The target is a STAS/SEC14 domain-containing protein from Flavobacteriales.

Target sequence: MKYKFYKDIIETTGTIILGVMPEEEKINVLFRFGDSGWTPQKIQTLIEGVEHSKNKESDVSFDWQNEDVFFRSNKYGVFFVDLMKQRAGEKSKKQDLDLNHDEFIKFLQDFKKFVEENS

Starting nanobody, numbered sequentially along the chain: EVQLVESGGGLVQAGGSLRLSCAASGFPVGLYIMGWYRQAPGKQRVVVASITLFGDTNYPDSVKGRFTISRDNAKNTVYLQMNSLKPEDTAVYYCAKINPYDSSVDHWGQGTQVTVSS

Modelled complex:
Amino acid sequence: MKYKFYKDIIETTGTIILGVMPEEEKINVLFRFGDSGWTPQKIQTLIEGVEHSKNKESDVSFDWQNEDVFFRSNKYGVFFVDLMKQRAGEKSKKQDLDLNHDEFIKFLQDFKKFVEENS
Amino acid sequence: EVQLVESGGGLVQAGGSLRLSCAASGFPVGLYIMGWYRQAPGKQRVVVASITLFGDTNYPDSVKGRFTISRDNAKNTVYLQMNSLKPEDTAVYYCAKINPYDSSVDHWGQGTQVTVSS
């Protein structure tokens, strides 16, 4: 996957946004991870949830969302839904992105490092 | 298999305090949204506290400042501290594992009765 991270400031409030700039159309939903509240600890919690979801016990997934994106991680992989598209009244497609666990964990580790360096 | 077992309910006088416990198994409580609901006789089951995986808490106005949700991840247990109890707090209290997508409940406990006498 090709992506970069960014830091931005909302001029009207001074709020700091730490986020993701996808460089491939197929991963565009990852843009929705941009948020004002990221800490390294919050990202580490997501990594732990995805790791736990690899368990062969099929009944328990790790699900997470913010206002703009949802993902479900289970033993089969990680499945993303773009919630902002749904709110805009567009016809919802199936999952907007599917990743394997290692791909998503690598992304989260990279994002955690960026947040550590820019917090 | 997911299980939620509530305890700590009972009879208490108005103005008193009570601490409910929810022992969870089959999943780590610290990775999920957990909540306490209550159902008074003849009424709908309603949320009275929630805690996210990041530790953010939420309460309706009816209990805000009196009720506190917390968790102990090492014991895999969620708590509800209830202070300044009123007769209106009389209900069956349920522990719940909440789905973030639609705020529905994935799993309920069996419930514990709380009775507040005047």

All structures and binding effects here are computational predictions, with no experimental measurements behind them.

## Design 1: position 100

We begin with p.Pro100His in the binder's CDR3, where the proline rests against target Asp63 and Gln65. When the mutation is introduced, the predicted complex is weaker. The variant cannot be placed on the target with confidence, so we can only infer that histidine is too bulky here or changes the shape of the loop. The starting nanobody remains the parent, the best design so far and the base for the next.

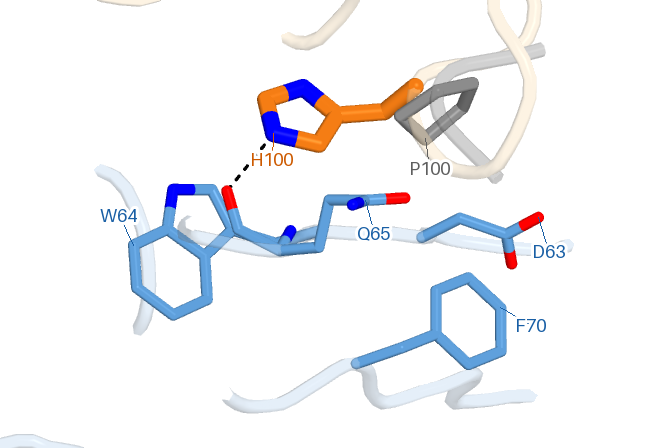
Binder p.Pro100His, with the old side chain gray, the new one orange, and target Asp63, Trp64, Gln65 and Phe70 blue. Here and below, any dashes link polar atoms that lie close in one sampled model; the text follows the consensus of the predictions, so the two can differ.

## Design 2: position 28

In CDR1, p.Pro28Leu replaces a proline that lies against target His52. Set against the parent, this variant is predicted to be a much weaker binder. No reliable binding geometry emerges. Leucine is also nonpolar, so what is missed may be proline's compact ring or its restraint on the backbone.

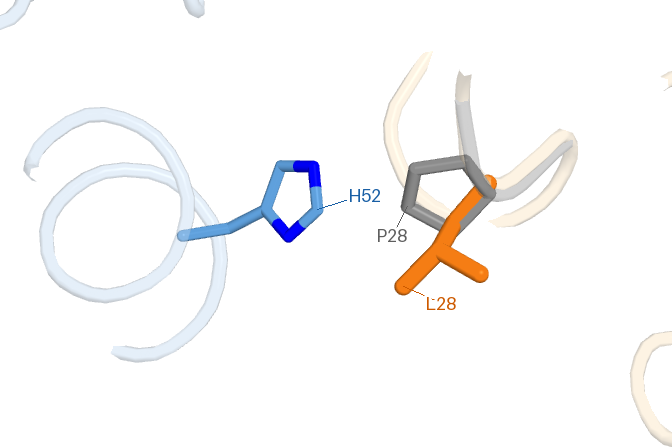
Binder p.Pro28Leu, overlaid on the parent's pose beside target His52.

## Design 3: position 103

The mutation p.Ser103Gly removes a CDR3 side chain that makes no lasting contact with the target. Once it is introduced, the nanobody becomes a weaker binder in the prediction. Its placement is uncertain, and contacts do not explain the loss. Glycine may make the loop more flexible and costlier to order.

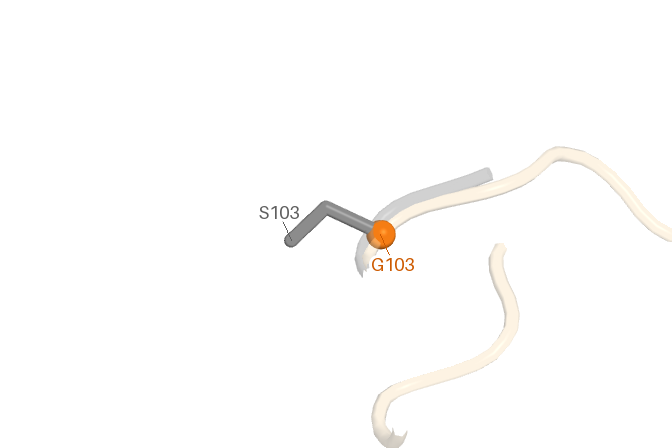
Binder p.Ser103Gly, with no target residue near enough to draw.

## Design 4: position 54

Next is p.Phe54Leu in CDR2, whose ring sits among target Lys42, Thr45 and Leu46 on a helix and Trp64 on a strand. Under this mutation, predicted affinity goes down sharply. The model settles on no dependable complex. Leucine probably cannot fill the space between helix and strand as a broad aromatic ring does.

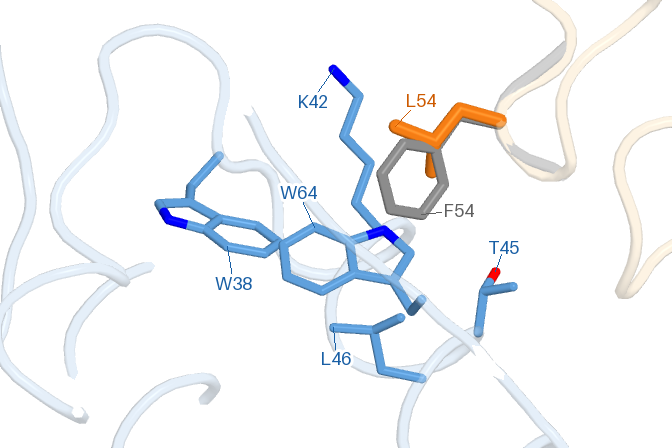
Binder p.Phe54Leu, overlaid on the parent's pose among target Trp38, Lys42, Thr45, Leu46 and Trp64.

## Design 5: positions 28 and 101

Here p.Pro28Ala comes with p.Tyr101Trp. The proline touches target His52, while the tyrosine lies against target Phe70 and Leu83 and hydrogen-bonds to Gln86 and, through its backbone, Gln65. When both are introduced, the modelled complex is far weaker. Its geometry is too uncertain to read. A looser CDR1, an oversized ring in CDR3, or both could be responsible.

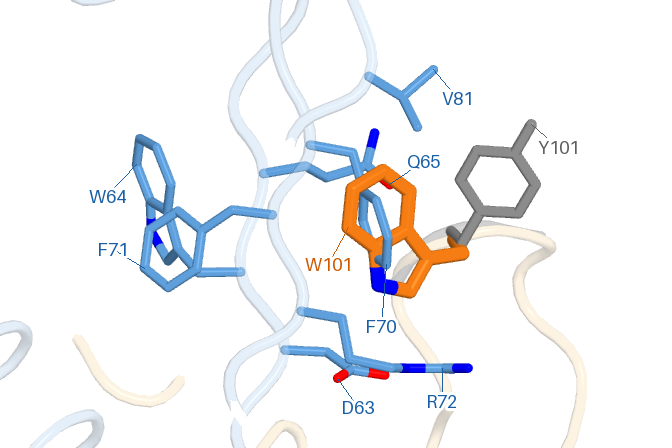
Binder p.Tyr101Trp, overlaid on the parent's pose near target Gln65, Phe70, Arg72 and Val81.

## Design 6: positions 53 and 100

This design pairs p.Leu53His with p.Pro100Asn. The leucine nestles against target Thr45, Phe62 and Trp64, and the proline against target Asp63 and Gln65. Compared with the parent, the variant is expected to be a much weaker binder. It has no trustworthy position on the target. Burying polar histidine in a largely nonpolar patch is a plausible cost, but the asparagine may contribute too.

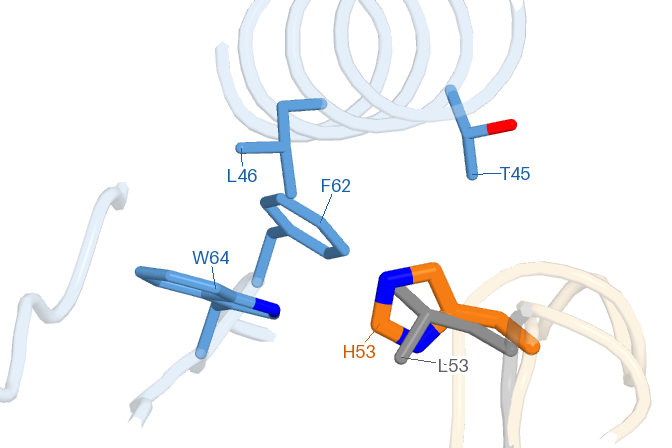
Binder p.Leu53His, overlaid on the parent's pose among target Thr45, Leu46, Phe62 and Trp64.

## Design 7: position 53

With p.Leu53Ile, the leucine touching target Thr45, Phe62 and Trp64 gives way to its isomer. Once this change is made, the nanobody becomes a tighter binder in the model. Isoleucine keeps the same partners, and its branching may suit them in this parent. The contacts alone do not explain the gain: binder Pro100 actually loses target Gln65, and binder Tyr101 loses target Leu83 and Gln86. This design becomes the parent.

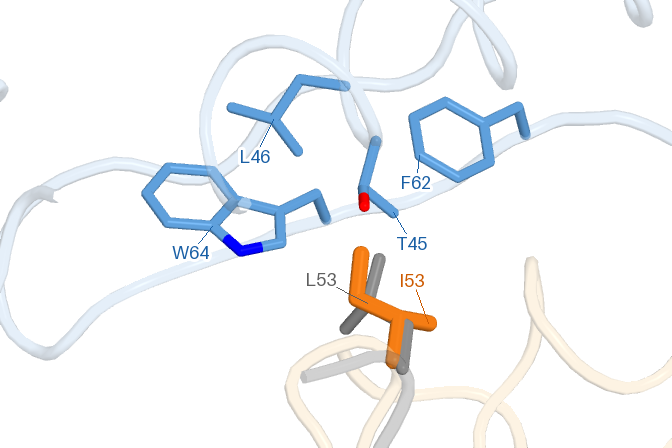
Binder p.Leu53Ile among target Thr45, Leu46, Phe62 and Trp64.

## Design 8: positions 30, 53 and 101

Now p.Gly30His and p.Tyr101Arg accompany the reversion p.Ile53Leu. The glycine only grazes target Thr45, the isoleucine meets target Thr45, Phe62 and Trp64, and the tyrosine touches target Phe70 while its backbone bonds to Gln65. Under these mutations, computed affinity goes up.

Binder His30 lies against target Glu48 and hydrogen-bonds to it, the leucine keeps the isoleucine's partners, and the arginine rests on target Phe70. Elsewhere, binder Tyr32 gains target Phe62, and binder Phe54 loses target Trp38. The new hydrogen bond may help, although no single mutation can take the credit. All three carry forward.

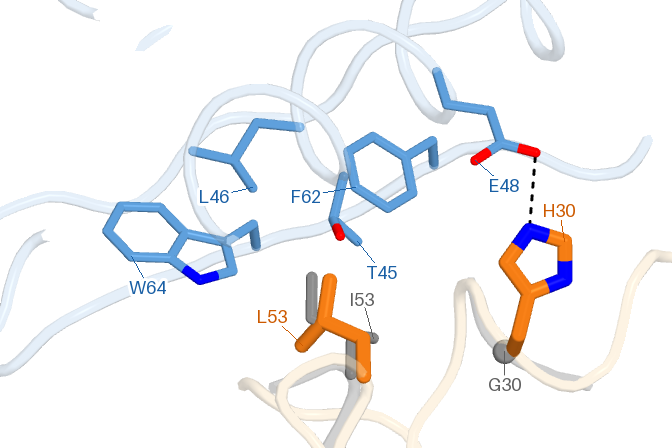
Binder p.Ile53Leu and p.Gly30His near target Thr45, Leu46, Glu48, Phe62 and Trp64.

## Design 9: position 100

The mutation p.Pro100Val replaces a proline that, in this parent, touches target Asp63. When it is introduced, the predicted complex is about as tight as before. Valine keeps that contact, while binder Tyr32 loses target Phe62. One small nonpolar side chain seems able to stand in for another, but the parent keeps its proline.

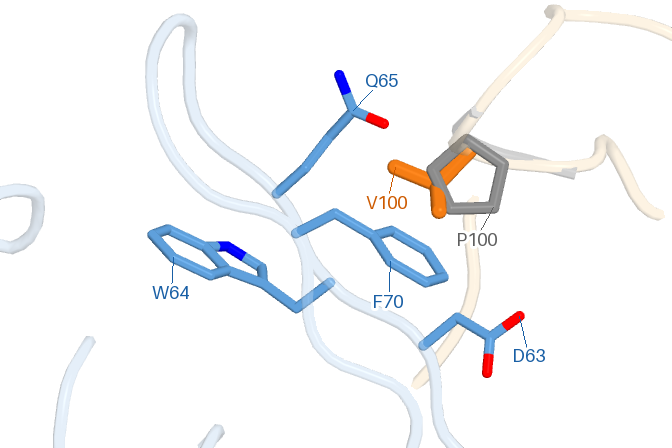
Binder p.Pro100Val near target Asp63, Trp64, Gln65 and Phe70.

## Design 10: positions 28, 31 and 101

Consider p.Pro28Gln, p.Leu31Val and p.Arg101Pro together. In the parent, the proline meets target His52, the leucine target Glu48, Gly49, His52 and Phe62, and the arginine target Phe70. Set against that parent, the variant is a far weaker binder by prediction. No convincing complex is found. Valine may be too short to span helix and strand, and removing one proline while adding another could reshape both loops.

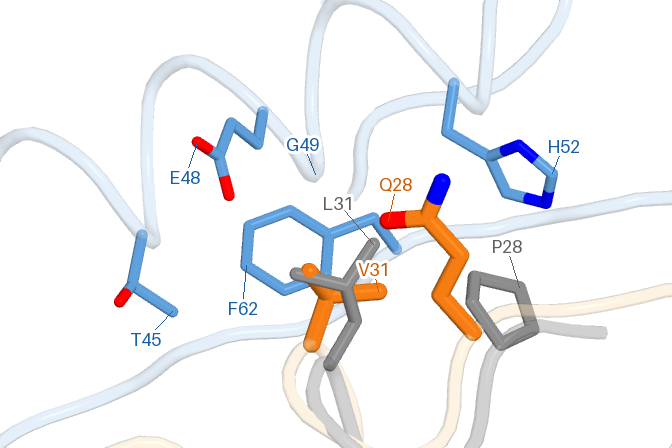
Binder p.Leu31Val and p.Pro28Gln near target Thr45, Glu48, Gly49, His52 and Phe62.

## Design 11: position 53

In p.Leu53Ala, the side chain against target Thr45, Phe62 and Trp64 becomes a methyl group. Once it is introduced, the nanobody is expected to bind much more weakly. The binding geometry is unresolved. Since leucine and isoleucine both serve here, alanine probably leaves a nonpolar hollow unfilled.

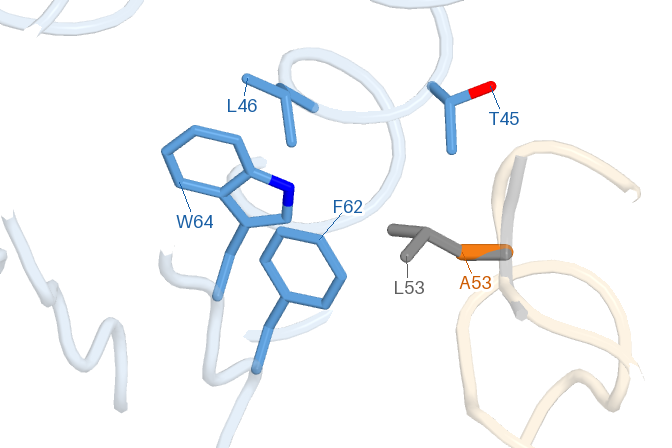
Binder p.Leu53Ala among target Thr45, Leu46, Phe62 and Trp64.

## Design 12: position 100

This time p.Pro100Asn comes alone, replacing the proline that touches target Asp63. Under this mutation, modelled affinity goes down. Asparagine hydrogen-bonds to the backbone of target Asp63, while binder Tyr32 loses target Phe62. A polar group must shed water to form such a bond, and here the bond may not repay that cost and the lost packing.

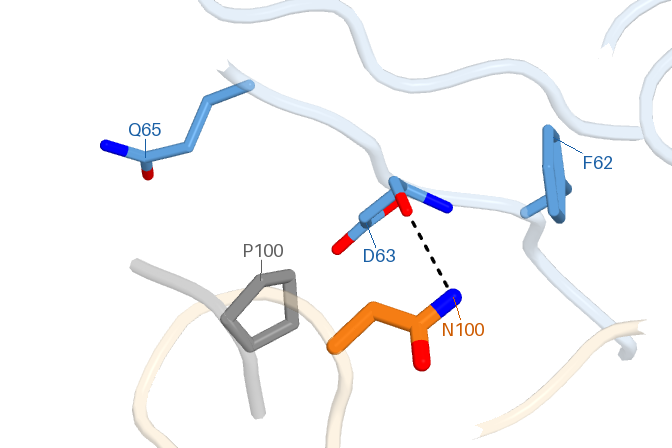
Binder p.Pro100Asn near target Phe62, Asp63 and Gln65.

## Design 13: positions 30, 31 and 101

The mutations are p.His30Asn, p.Leu31Asn and p.Arg101Trp. Beforehand, the histidine bonds to target Glu48, the leucine sits among target Glu48, Gly49, His52 and Phe62, and the arginine touches target Phe70. When all three are introduced, the computed complex is much weaker.

The nanobody also binds in a different orientation. Its Asn30 has no stable partner and its Asn31 only brushes target Lys94. The tryptophan lies against target Phe70, Arg72, Phe79, Val81 and Gln95, with a backbone hydrogen bond to Arg72. These new contacts apparently cannot make up for the lost CDR1 grip on the helix.

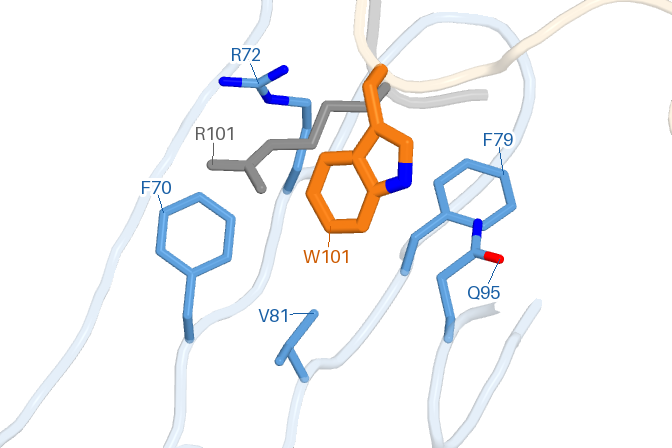
Binder p.Arg101Trp, with the parent overlaid on the new pose, near target Phe70, Arg72, Phe79, Val81 and Gln95.

## Design 14: position 32

The mutation p.Tyr32His changes a CDR1 residue that rests on target Val60 and Phe62 and hydrogen-bonds to the backbone of Ser61. Relative to the parent, the variant is predicted to be a stronger binder. Histidine only skims those same residues, so contacts do not account for the gain. Perhaps the smaller ring lets its neighbors settle more comfortably. This design is the new parent.

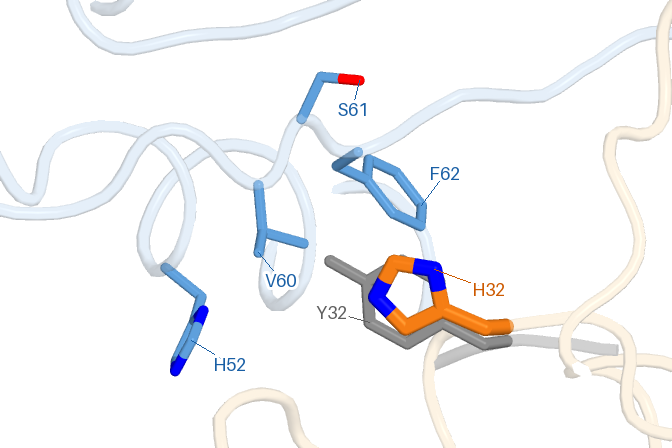
Binder p.Tyr32His near target His52, Val60, Ser61 and Phe62.

## Design 15: position 31

With p.Leu31Trp, a large aromatic group replaces the leucine lodged among target Glu48, Gly49, His52 and Phe62. Once it is in place, the nanobody becomes a far weaker binder in the prediction. The variant has no well-defined seat on the target. Glycine on a helix surface leaves a shallow notch, and this one likely fits leucine but not tryptophan.

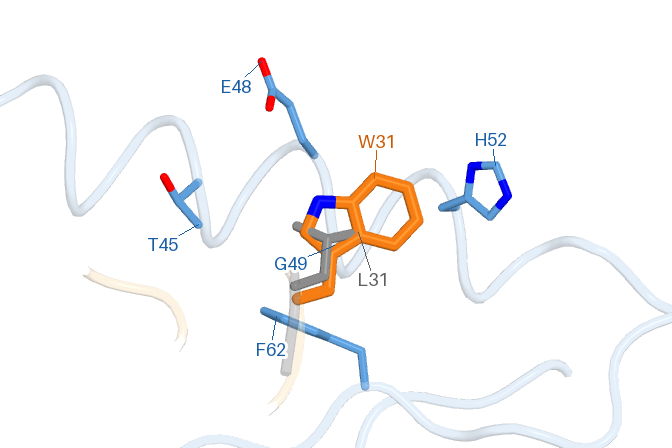
Binder p.Leu31Trp near target Thr45, Glu48, Gly49, His52 and Phe62.

## Design 16: positions 33 and 100

Here p.Ile33Leu joins p.Pro100Val. The isoleucine has no persistent target contact, and the proline touches target Asp63. Under the pair, predicted affinity goes up.

Binder Leu33 likewise has no steady partner. The valine now lies against target Trp64 and Gln65, and binder Arg101 loses a backbone hydrogen bond to target Gln65. Valine alone was neutral in design 9, before the binder had His32, so the gain may come from the leucine or from valine sitting differently in its new surroundings. Both mutations carry forward.

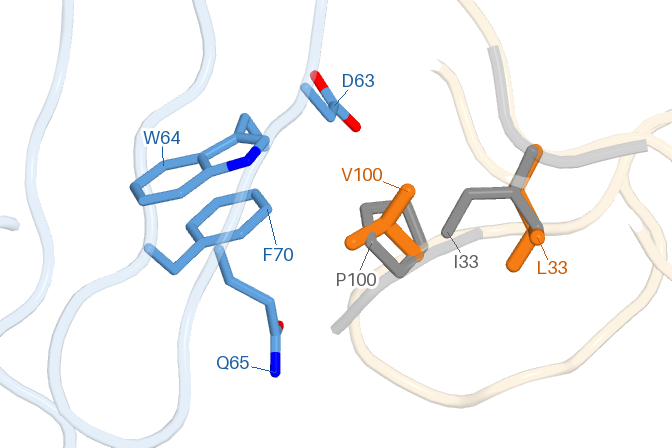
Binder p.Pro100Val and p.Ile33Leu, shown with target Asp63, Trp64, Gln65 and Phe70.

## Design 17: position 100

Next, p.Val100Asp replaces the valine resting on target Trp64 and Gln65. Set against the parent, the variant is computed to be a much weaker binder. Aspartate makes only glancing contact with target Asp63, Trp64 and Gln65, and binder Arg101 loses target Val81. The likely costs are lost nonpolar packing and repulsion from the like charge of target Asp63.

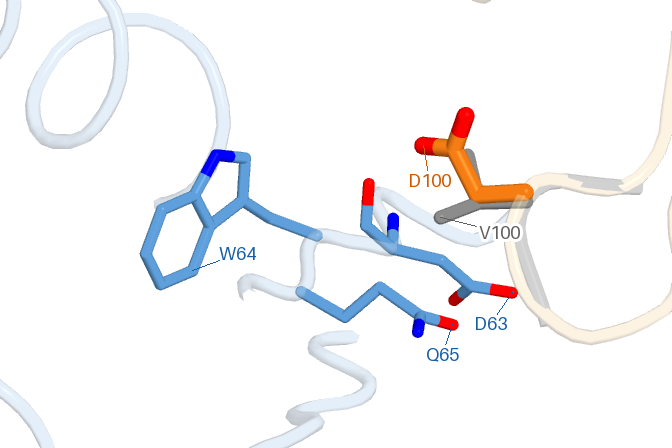
Binder p.Val100Asp near target Asp63, Trp64 and Gln65.

## Design 18: position 58

The mutation p.Asn58Thr alters a CDR2 residue with no stable target contact. Compared with the parent, the variant is a roughly equivalent binder in the model. Threonine does not engage the target either, which probably explains why little changes. The parent is retained.

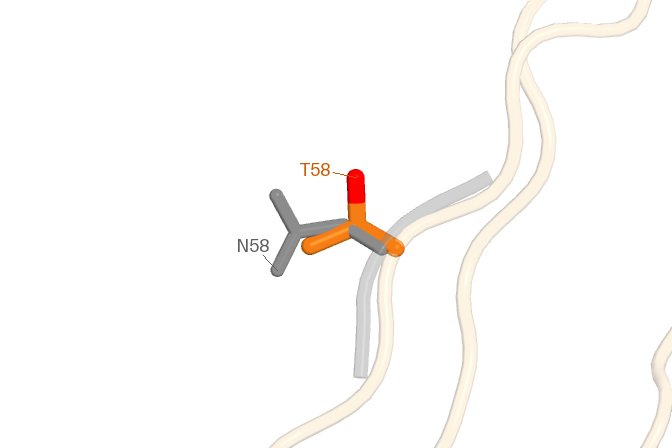
Binder p.Asn58Thr, with no target residue near enough to draw.

## What this target wants

The best overall is design 16, predicted to bind far better than the starting nanobody, with a confidently modelled interface. It carries p.Gly30His, p.Tyr32His, p.Ile33Leu, p.Pro100Val and p.Tyr101Arg.

Final sequence: EVQLVESGGGLVQAGGSLRLSCAASGFPVHLHLMGWYRQAPGKQRVVVASITLFGDTNYPDSVKGRFTISRDNAKNTVYLQMNSLKPEDTAVYYCAKINVRDSSVDHWGQGTQVTVSS

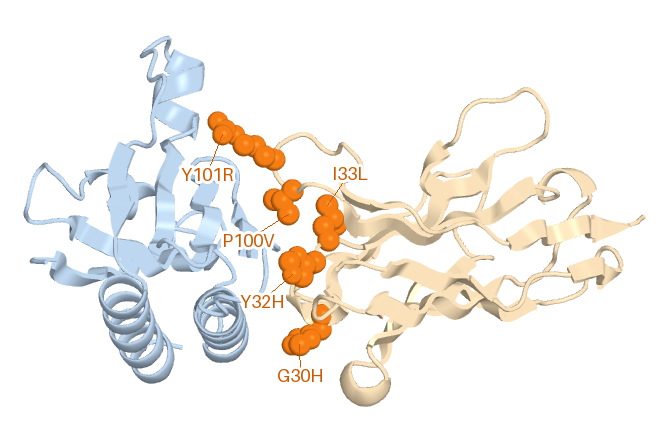
The whole final complex, with the target pale blue, the binder pale orange, and side chains that differ from the start as orange spheres.

The predictions favor closely fitted nonpolar side chains where the target's helix meets its strand. In CDR1, binder Phe27 touches target Val60, Pro28 meets target His52, and Leu31 fits beside target Gly49 and Phe62. In CDR2, they favor leucine or isoleucine at 53, against target Thr45, Phe62 and Trp64, and phenylalanine at 54, between the helix and target Trp64.

In CDR3, position 100 does best with a compact nonpolar residue, valine or proline. Binder Arg101 suits the site's mixed edge, lying on target Phe70 and Val81 and hydrogen-bonding to Gln86, though its own contribution is never isolated. Neither is that of binder His30 or Leu33, which are not among the final design's main contacts. Histidine is favored over tyrosine at binder position 32 despite touching less.

The predictions argue against replacing binder Pro28, enlarging Leu31 to tryptophan, shrinking Leu53 or Phe54, or putting glycine at 103. At position 100 they disfavor histidine, asparagine and especially aspartate, whose negative charge would sit beside target Asp63.